The starting design was a 93-residue helical minibinder that lay with its second helix across the target, a DUF1330 domain-containing protein from Pseudomonadota. All structures and binding effects described here were computed rather than measured, and the predictions may be mistaken.

Target sequence: MPAYMIFIREEPVKNTEKMEDYSAANQANAEGYATRFGIKPLSVYQFTETLEGKEADGVVLLEFPTIEDARGWYESPEYQAAMADRKMAADYRTILFEGL

Starting binder sequence: SRKERQRAENQKIVDALKAVIDTLREAAKKLKKKVEGNDELKYAVDRVLNALDIIWAALFFYGRDGGVDFGEVARQLAALAERIKEINEAADS

A model of the two together, with the target as the first chain:
């Protein structure tokens, strides 16, 4: 069963230099992420409209072959190091869920 | 095989377009420092950087297997290059 991880950015970026550091780390690690965890981006800050509830500044949606792959990626040393910069850069709600 | 040659050809184009992205990212990063005290121009540069990241991801994940329109990517990168020039001119005025 596929797994999905959604990153909801709740407010505009508060530290753009840290966001750039996060992006650069993800680009450097992208081949390893794809090979090891099967990560596939489905949406990356494309058009976003909040229809109900709290305003969202942007959304990233990722697909993985399994929930174990998604957890493996999130918990990987490479992503954990990059995530420190992401957390300094902006506030996110991050949700892992299973698809059909 | 024919599929392997096509993938190799696609990868050459992907690599060339990624090099263009790298050049534009460097220019945008320099411009961001130049406009750091101007919130409007700073946000404009950040939108350029975000667009470059989206194009980079599309090339990385889909370009080798022909899932990307390379002509459209080239047009988008040209438009972003022009946008950088416009922001830089606004910063100088």
């Amino acid at each position: 069963m596929p797994a999905y991880m959604i990153f909801i950015r709740e407010e505009p970026v508060k530290n753009t230099e840290k966001m750039e550091d996060y992006s650069a780390a993800n680009q450097a690690n992208a081949e390893g992420y794809a090979t090891r965890f099967g990560i596939k981006p489905l949406s990356v800050y494309q058009f976003t409209e909040t229809l109900e509830g709290k305003e969202a500044d942007g959304v990233v949606l990722l697909e993985f072959p399994t929930i174990e792959d998604a957890r493996g990626w999130y918990e990987s040393p490479e992503y954990q190091a990059a995530m420190a910069d992401r957390k300094m850069a902006a506030d996110y709600r991050t949700i892992l869920f299973e698809g059909l | 095989s024919r599929k392997e040659r096509q993938r190799a050809e696609n990868q050459k184009i992907v690599d060339a377009l990624k090099a263009v992205i790298d050049t534009l990212r460097e220019a945008a990063k320099k411009l961001k420092k130049k406009v750091e005290g101007n919130d409007e121009l700073k946000y404009a540069v950040d939108r350029v950087l975000n667009a470059l990241d989206i194009i980079w991801a599309a090339l990385f994940f889909y370009g080798r297997d022909g899932g990307v329109d390379f002509g459209e990517v080239a047009r988008q990168l040209a438009a972003l290059a022009e946008r950088i020039k416009e922001i830089n001119e606004a910063a100088d005025s």

Toward one end of that helix, the binder's Trp56, Phe60, Phe61 and Tyr62 covered a patch formed by target Gln27, Ala30, Glu31 and Ile39 to Pro41. In the middle, binder Asp53 hydrogen-bonded to target Ser23 and Gln27, and binder Ile54 rested on target Val44. Farther back, binder Asp46 lay against target Thr16, close to the like charge of target Glu20. The first helix contributed Lys32, which reached those same two target residues.

Owing to K32A, in the first helix, the complex was predicted to strengthen greatly. The lysine had made a hydrogen bond to target Thr16 and a salt bridge to Glu20, whereas the alanine simply sat against Thr16. Around it, binder Arg25 took over the salt bridge, binder Lys42 bonded to the backbone of target Val13, and binder Tyr43 met target Pro12. Binder Asp46 lost its packing on Thr16 but also its close approach to Glu20. The small side chain probably let this end of the binder settle better against the target. K32A became part of the parent sequence, the best design so far, on which the next change was made.

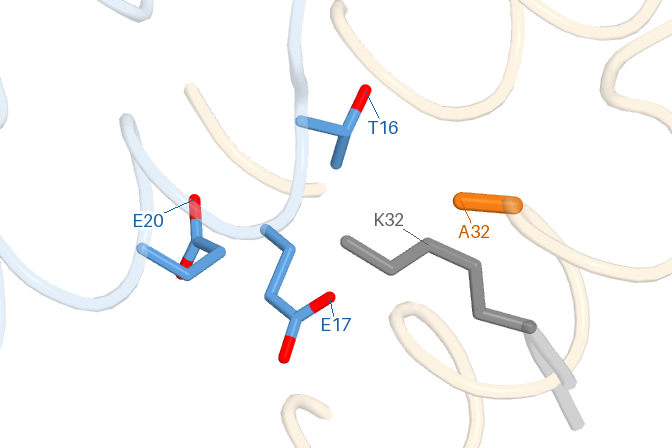
K32A is shown with the old side chain in gray, the new one in orange, and target Thr16, Glu17 and Glu20 in blue. These views use one predicted model apiece and draw its polar contacts as dashes; only those that persist from model to model count as bonds in the text.

Swapping in D53S, midway along the second helix, left the design a weaker predicted binder. The aspartate had hydrogen-bonded to target Ser23 and Gln27, while the serine only grazed target Ser23 and Val44. Removing a negative charge near target Glu20 might have helped, but serine was apparently too short to engage the surface opposite. Asp53 was kept.

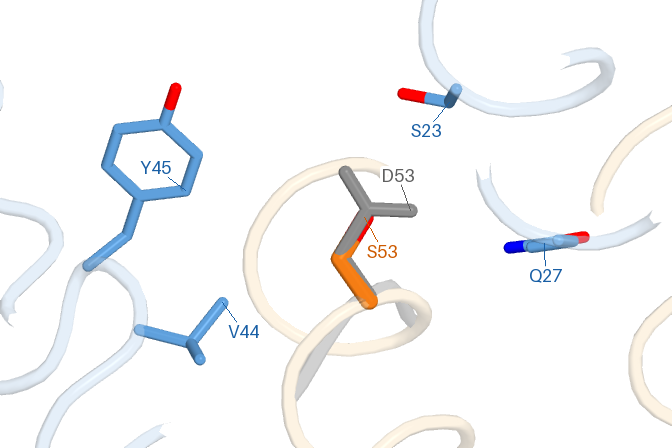
D53S is shown with target Ser23, Gln27, Val44 and Tyr45.

The R25S variant's modelled grip on the target was far looser than that of the parent sequence. From the first helix, Arg25 had formed a salt bridge with target Glu20 and a hydrogen bond with Gln27, and serine scarcely reached Glu20. Binder Lys42, Tyr43 and Asp46 also lost contacts with target Val13, Pro12 and Thr16, respectively, and Asp46 now lay near target Arg9 and Asp57. This suggested that the long, positive arginine helped position the neighbouring helix as well as pairing with an acid. The change was dropped.

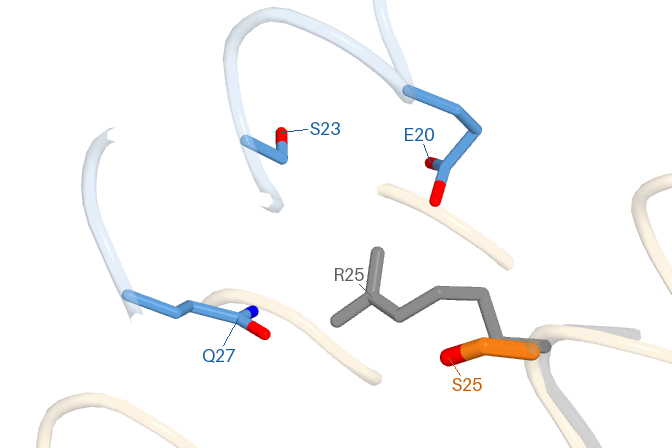
R25S is shown with target Glu20, Ser23 and Gln27.

With K29Y, one turn along the first helix, computed binding was sharply diminished. Lys29 had lain against target Glu20, and the tyrosine spread over target Thr16, Glu17 and Glu20. It touched more of the target, but a flexible, positive side chain probably suited two glutamates better than a bulky neutral ring. Binder Asp53 also lost its hydrogen bond to target Gln27 while drawing away from Glu20. Lys29 stayed.

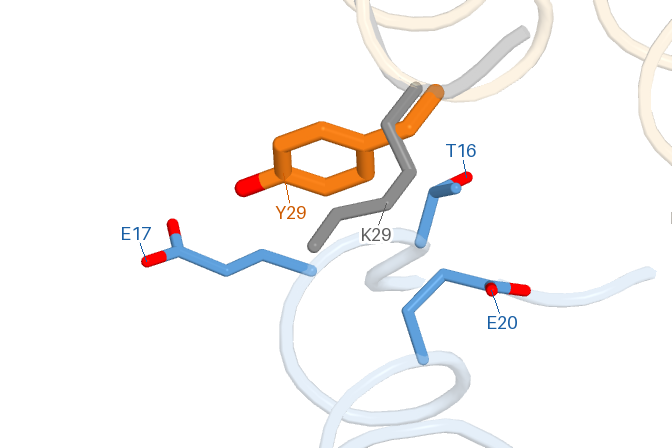
K29Y is shown with target Thr16, Glu17 and Glu20.

Once N50Y was introduced in the second helix, binding was expected to fall far below that of the parent sequence. Asn50 had hydrogen-bonded to target Arg9 and leaned on Tyr45. The tyrosine preserved both interactions and added packing against target Arg9 and Val13, so the contacts did not explain the loss. The large ring may have been hard to accommodate in a polar site that fitted a short side chain. It was not carried forward.

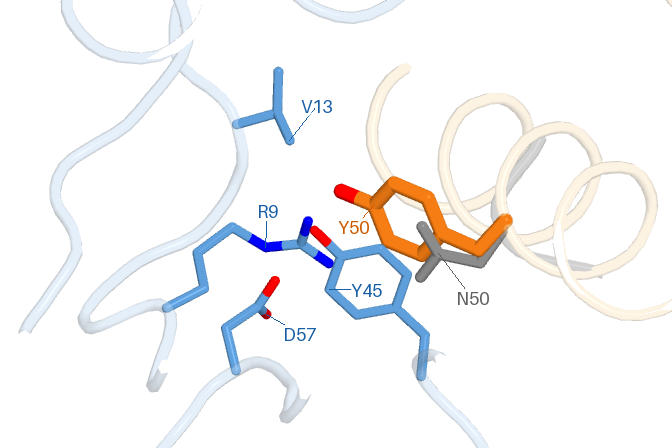
N50Y is shown with target Arg9, Val13, Tyr45 and Asp57.

Owing to N50D, the modelled complex strengthened. Aspartate has nearly the shape of asparagine and still leaned on target Tyr45, but its charge turned the hydrogen bond with target Arg9 into a salt bridge. Binder Tyr43 also gained a hydrogen bond to target Asp57. Taken with the tyrosine result, this implied that the site rewarded a compact, complementary charge more than extra surface. N50D joined K32A in the parent sequence.

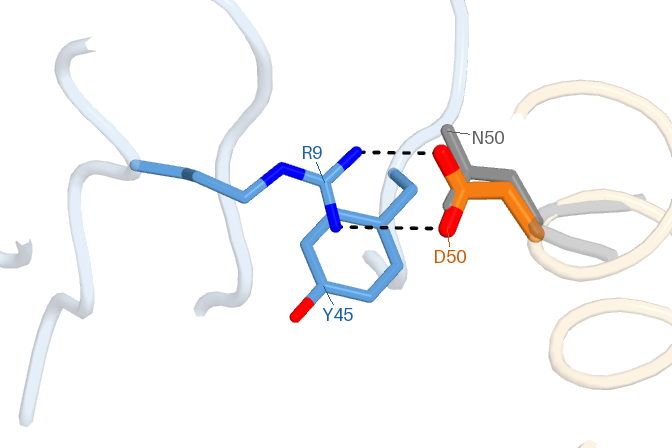
N50D is shown with target Arg9 and Tyr45.

Swapping in K42W, near the start of the second helix, made for a much weaker predicted binder. Lys42 had donated a hydrogen bond to the backbone of target Val13, in a loop. The tryptophan lay against target Thr16 instead, and the bond between binder Tyr43 and target Asp57 disappeared. The edge of a loop offers backbone oxygens, which plausibly suited a slender, positive side chain much better than a broad, rigid indole. The parent sequence kept Lys42.

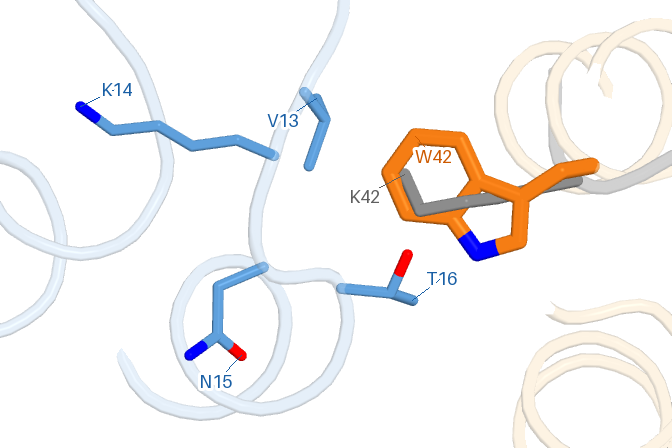
K42W is shown with target Val13, Lys14, Asn15 and Thr16.

The R47K variant's predicted grip was about as tight as before. On the second helix, Arg47 had sat near the like charge of target Arg9. Lysine shared that drawback but added a salt bridge to target Asp57 and a hydrogen bond to its backbone. Meanwhile, binder Asp50 came close to the negative charge of that same Asp57. The new attraction and repulsion may have cancelled, or the position may simply have mattered little. Arg47 was retained.

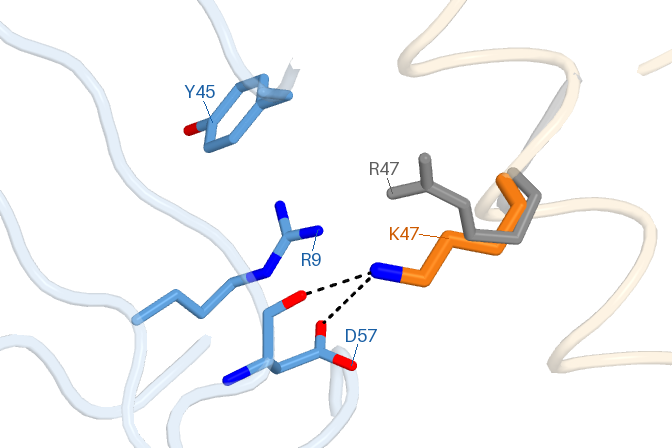
R47K is shown with target Arg9, Tyr45 and Asp57.

When F61M was examined, at the far end of the second helix, computed binding was essentially unaffected. The phenylalanine had covered target Ile39 and Pro41, and the methionine covered Lys40 and Pro41. Nearby packing was redistributed: binder Ala57 replaced Ile54 against target Val44, binder Phe60 reached Pro41, and binder Tyr62 stopped leaning on Lys40. Farther off, binder Lys29 gained a salt bridge to target Asp21, while binder Tyr43 lost its bond to target Asp57. A flexible hydrophobic side chain seemed an adequate substitute for the ring, but with no advantage it was not adopted.

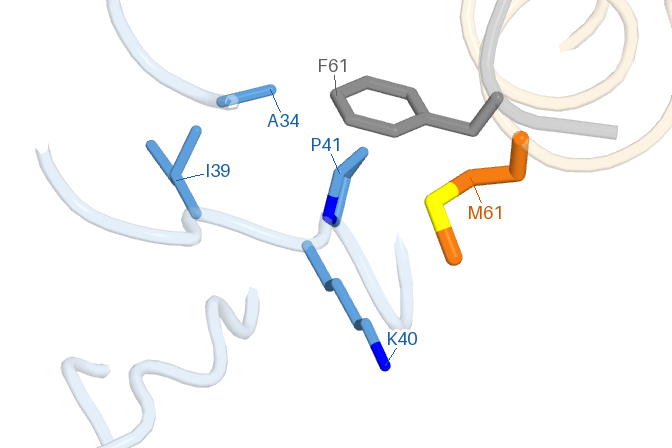
F61M is shown with target Ala34, Ile39, Lys40 and Pro41.

With I54G in the middle of the second helix, binding was expected to increase relative to the parent sequence. Isoleucine had pressed against target Val44 and Gln46, whereas glycine hardly met either, and no new contact appeared elsewhere. Glycine also tends to destabilize helices, so neither the contacts nor helix preference accounted for the gain. One possibility was that the branched side chain had crowded the target around Val44. I54G was carried forward with K32A and N50D.

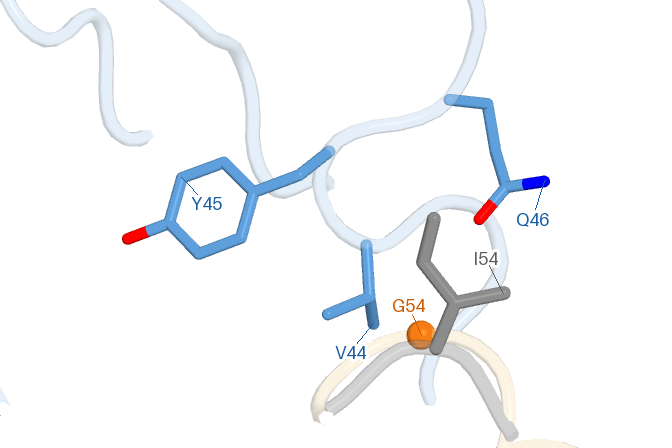
I54G is shown with target Val44, Tyr45 and Gln46.

After Y43L, early in the second helix, the predicted complex held together about as well as before. Tyrosine had rested on target Pro12 and hydrogen-bonded to Asp57, and the shorter leucine, with no hydroxyl, only brushed them. Binder Arg47 also lost the bond it made to the Asp57 backbone in the current parent sequence. These loop contacts apparently added little, perhaps because water could satisfy the polar groups equally well. Tyr43 remained.

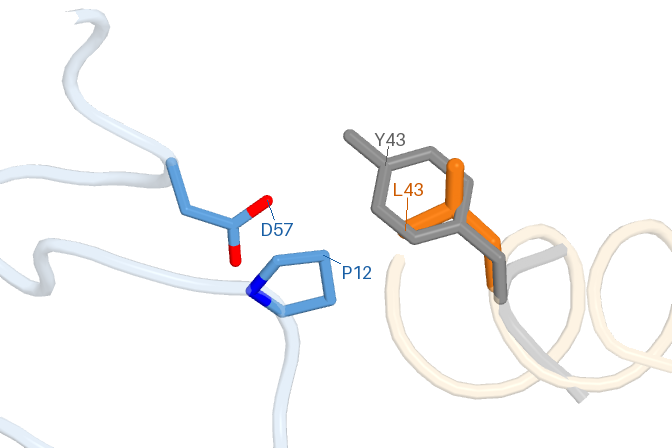
Y43L is shown with target Pro12 and Asp57.

Swapping in D46Q left an about equally good binder in the prediction. On the second helix, Asp46 had touched target Val13 and hydrogen-bonded to Thr16, and glutamine kept only the Val13 contact. Binder Lys42 lost its hydrogen bonds to Val13 and Thr16, and binder Tyr43 its bond to target Asp57. That these bonds could go at no clear cost hinted that the K42W penalty owed more to bulk or lost charge than to a missing hydrogen bond. The parent sequence was unchanged.

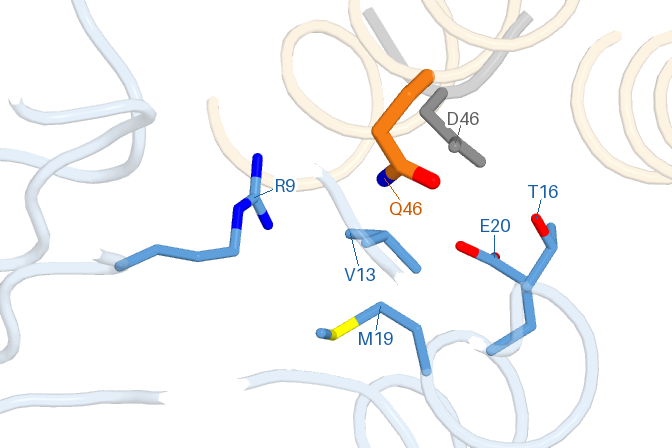
D46Q is shown with target Arg9, Val13, Thr16, Met19 and Glu20.

The R47V variant's computed grip was neither appreciably tighter nor looser. In this parent sequence, Arg47 made a salt bridge and a backbone hydrogen bond with target Asp57 while lying near the positive target Arg9. Valine made no lasting contact with the target, and elsewhere binder Phe61 picked up target Ala30. As with lysine here, the result fitted a position where attraction and repulsion roughly balanced, so that removing both changed little. Valine was not taken up.

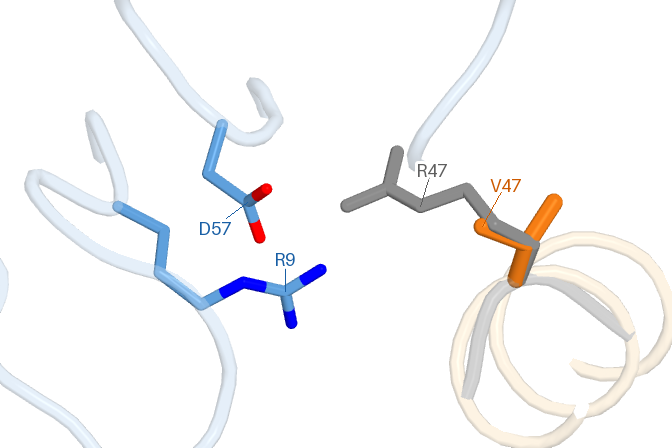
R47V is shown with target Arg9 and Asp57.

When F60L was tried, in the aromatic cluster of the second helix, predicted binding was largely unaffected. Phenylalanine had spanned Ala30 and Glu31 on the target's helix. Leucine touched only Glu31, but binder Phe61 now reached Ala30. A smaller hydrophobic residue seemed sufficient when its neighbour could cover the vacated surface. Phe60 stayed in place.

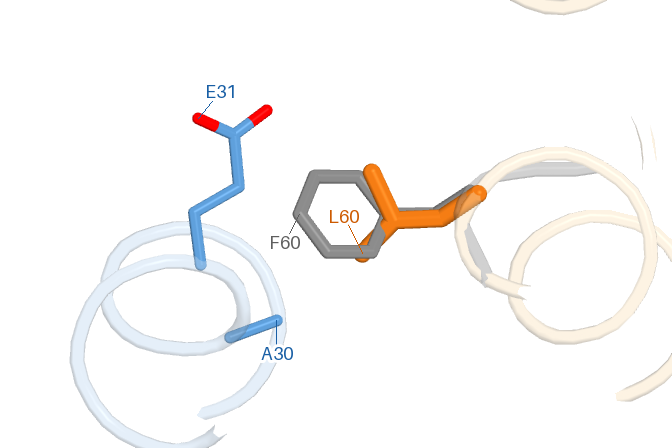
F60L is shown with target Ala30 and Glu31.

Once K42R was made, binding was expected to stay level with the parent sequence. Lysine had hydrogen-bonded to both the backbone of target Val13 and to Thr16, and arginine kept the backbone bond alone. Set beside the tryptophan result, this suggested that either long, flexible, positive side chain could serve next to the target's loop. Lys42 was kept.

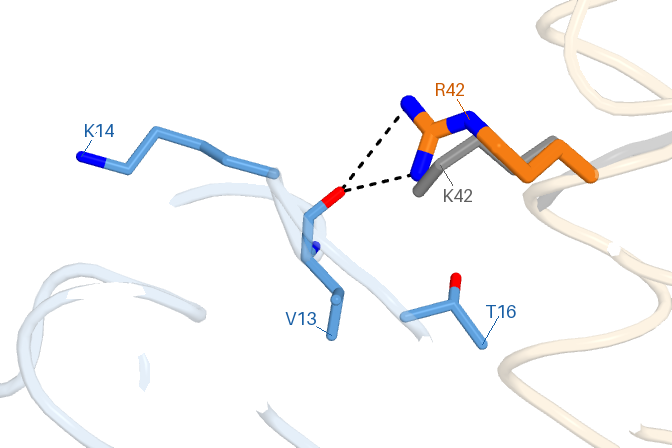
K42R is shown with target Val13, Lys14 and Thr16.

With D53F, the modelled complex stayed about as strong as before. Phenylalanine gave up the aspartate's hydrogen bonds to target Ser23 and Gln27, but it lay against both residues, extended to target Val44 and Tyr45, and removed the repulsion with target Glu20. Position 53 could apparently contribute through either hydrogen bonds or broad packing, and serine had supplied neither. The change was not adopted.

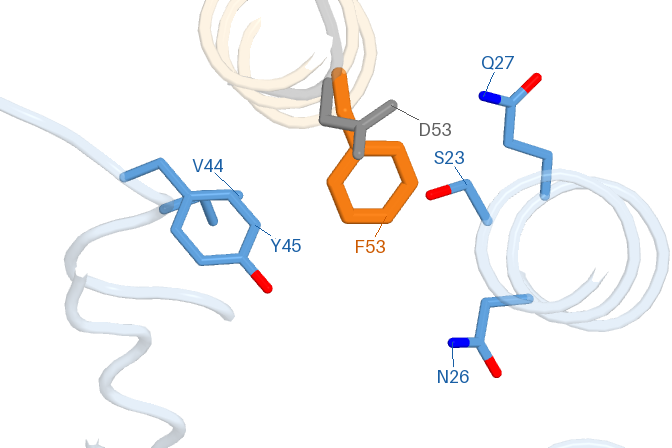
D53F is shown with target Ser23, Asn26, Gln27, Val44 and Tyr45.

The best design overall carried K32A, N50D and I54G. It was predicted to bind far better than the starting design, and its interface was modelled with confidence.

Final binder sequence: SRKERQRAENQKIVDALKAVIDTLREAAKKLAKKVEGNDELKYAVDRVLDALDGIWAALFFYGRDGGVDFGEVARQLAALAERIKEINEAADS

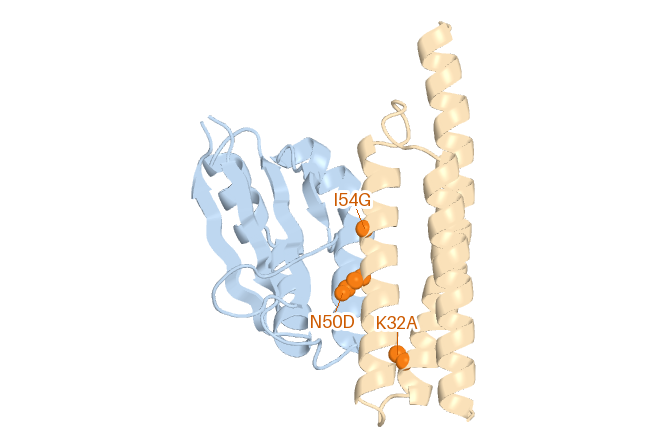
The whole final complex is shown with the target in pale blue, the binder in pale orange, and the side chains that differ from the start as orange spheres.

For this target, the predictions favored a binder that matched the local charges without crowding the surface. On the first helix, that meant long, positive side chains at positions 25 and 29 facing target Glu20, and a small residue at 32 against target Thr16. On the second, it meant lysine or arginine at 42 beside the target's Val13 loop, a compact acid at 50 paired with target Arg9, and minimal bulk at 54 over target Val44. Position 53 needed enough reach to engage target Ser23 and Gln27, by either hydrogen bonds or packing.

Binder Trp56, Phe60, Phe61 and Tyr62 covered the far end of the site, where leucine at 60 or methionine at 61 served about as well as a ring; positions 56 and 62 were not varied. Binder positions 43, 46 and 47 tolerated the changes tried. What the predictions argued against was shortening position 25 or 53 to serine, or placing a large aromatic residue at 29, 42 or 50, even where it touched more of the target.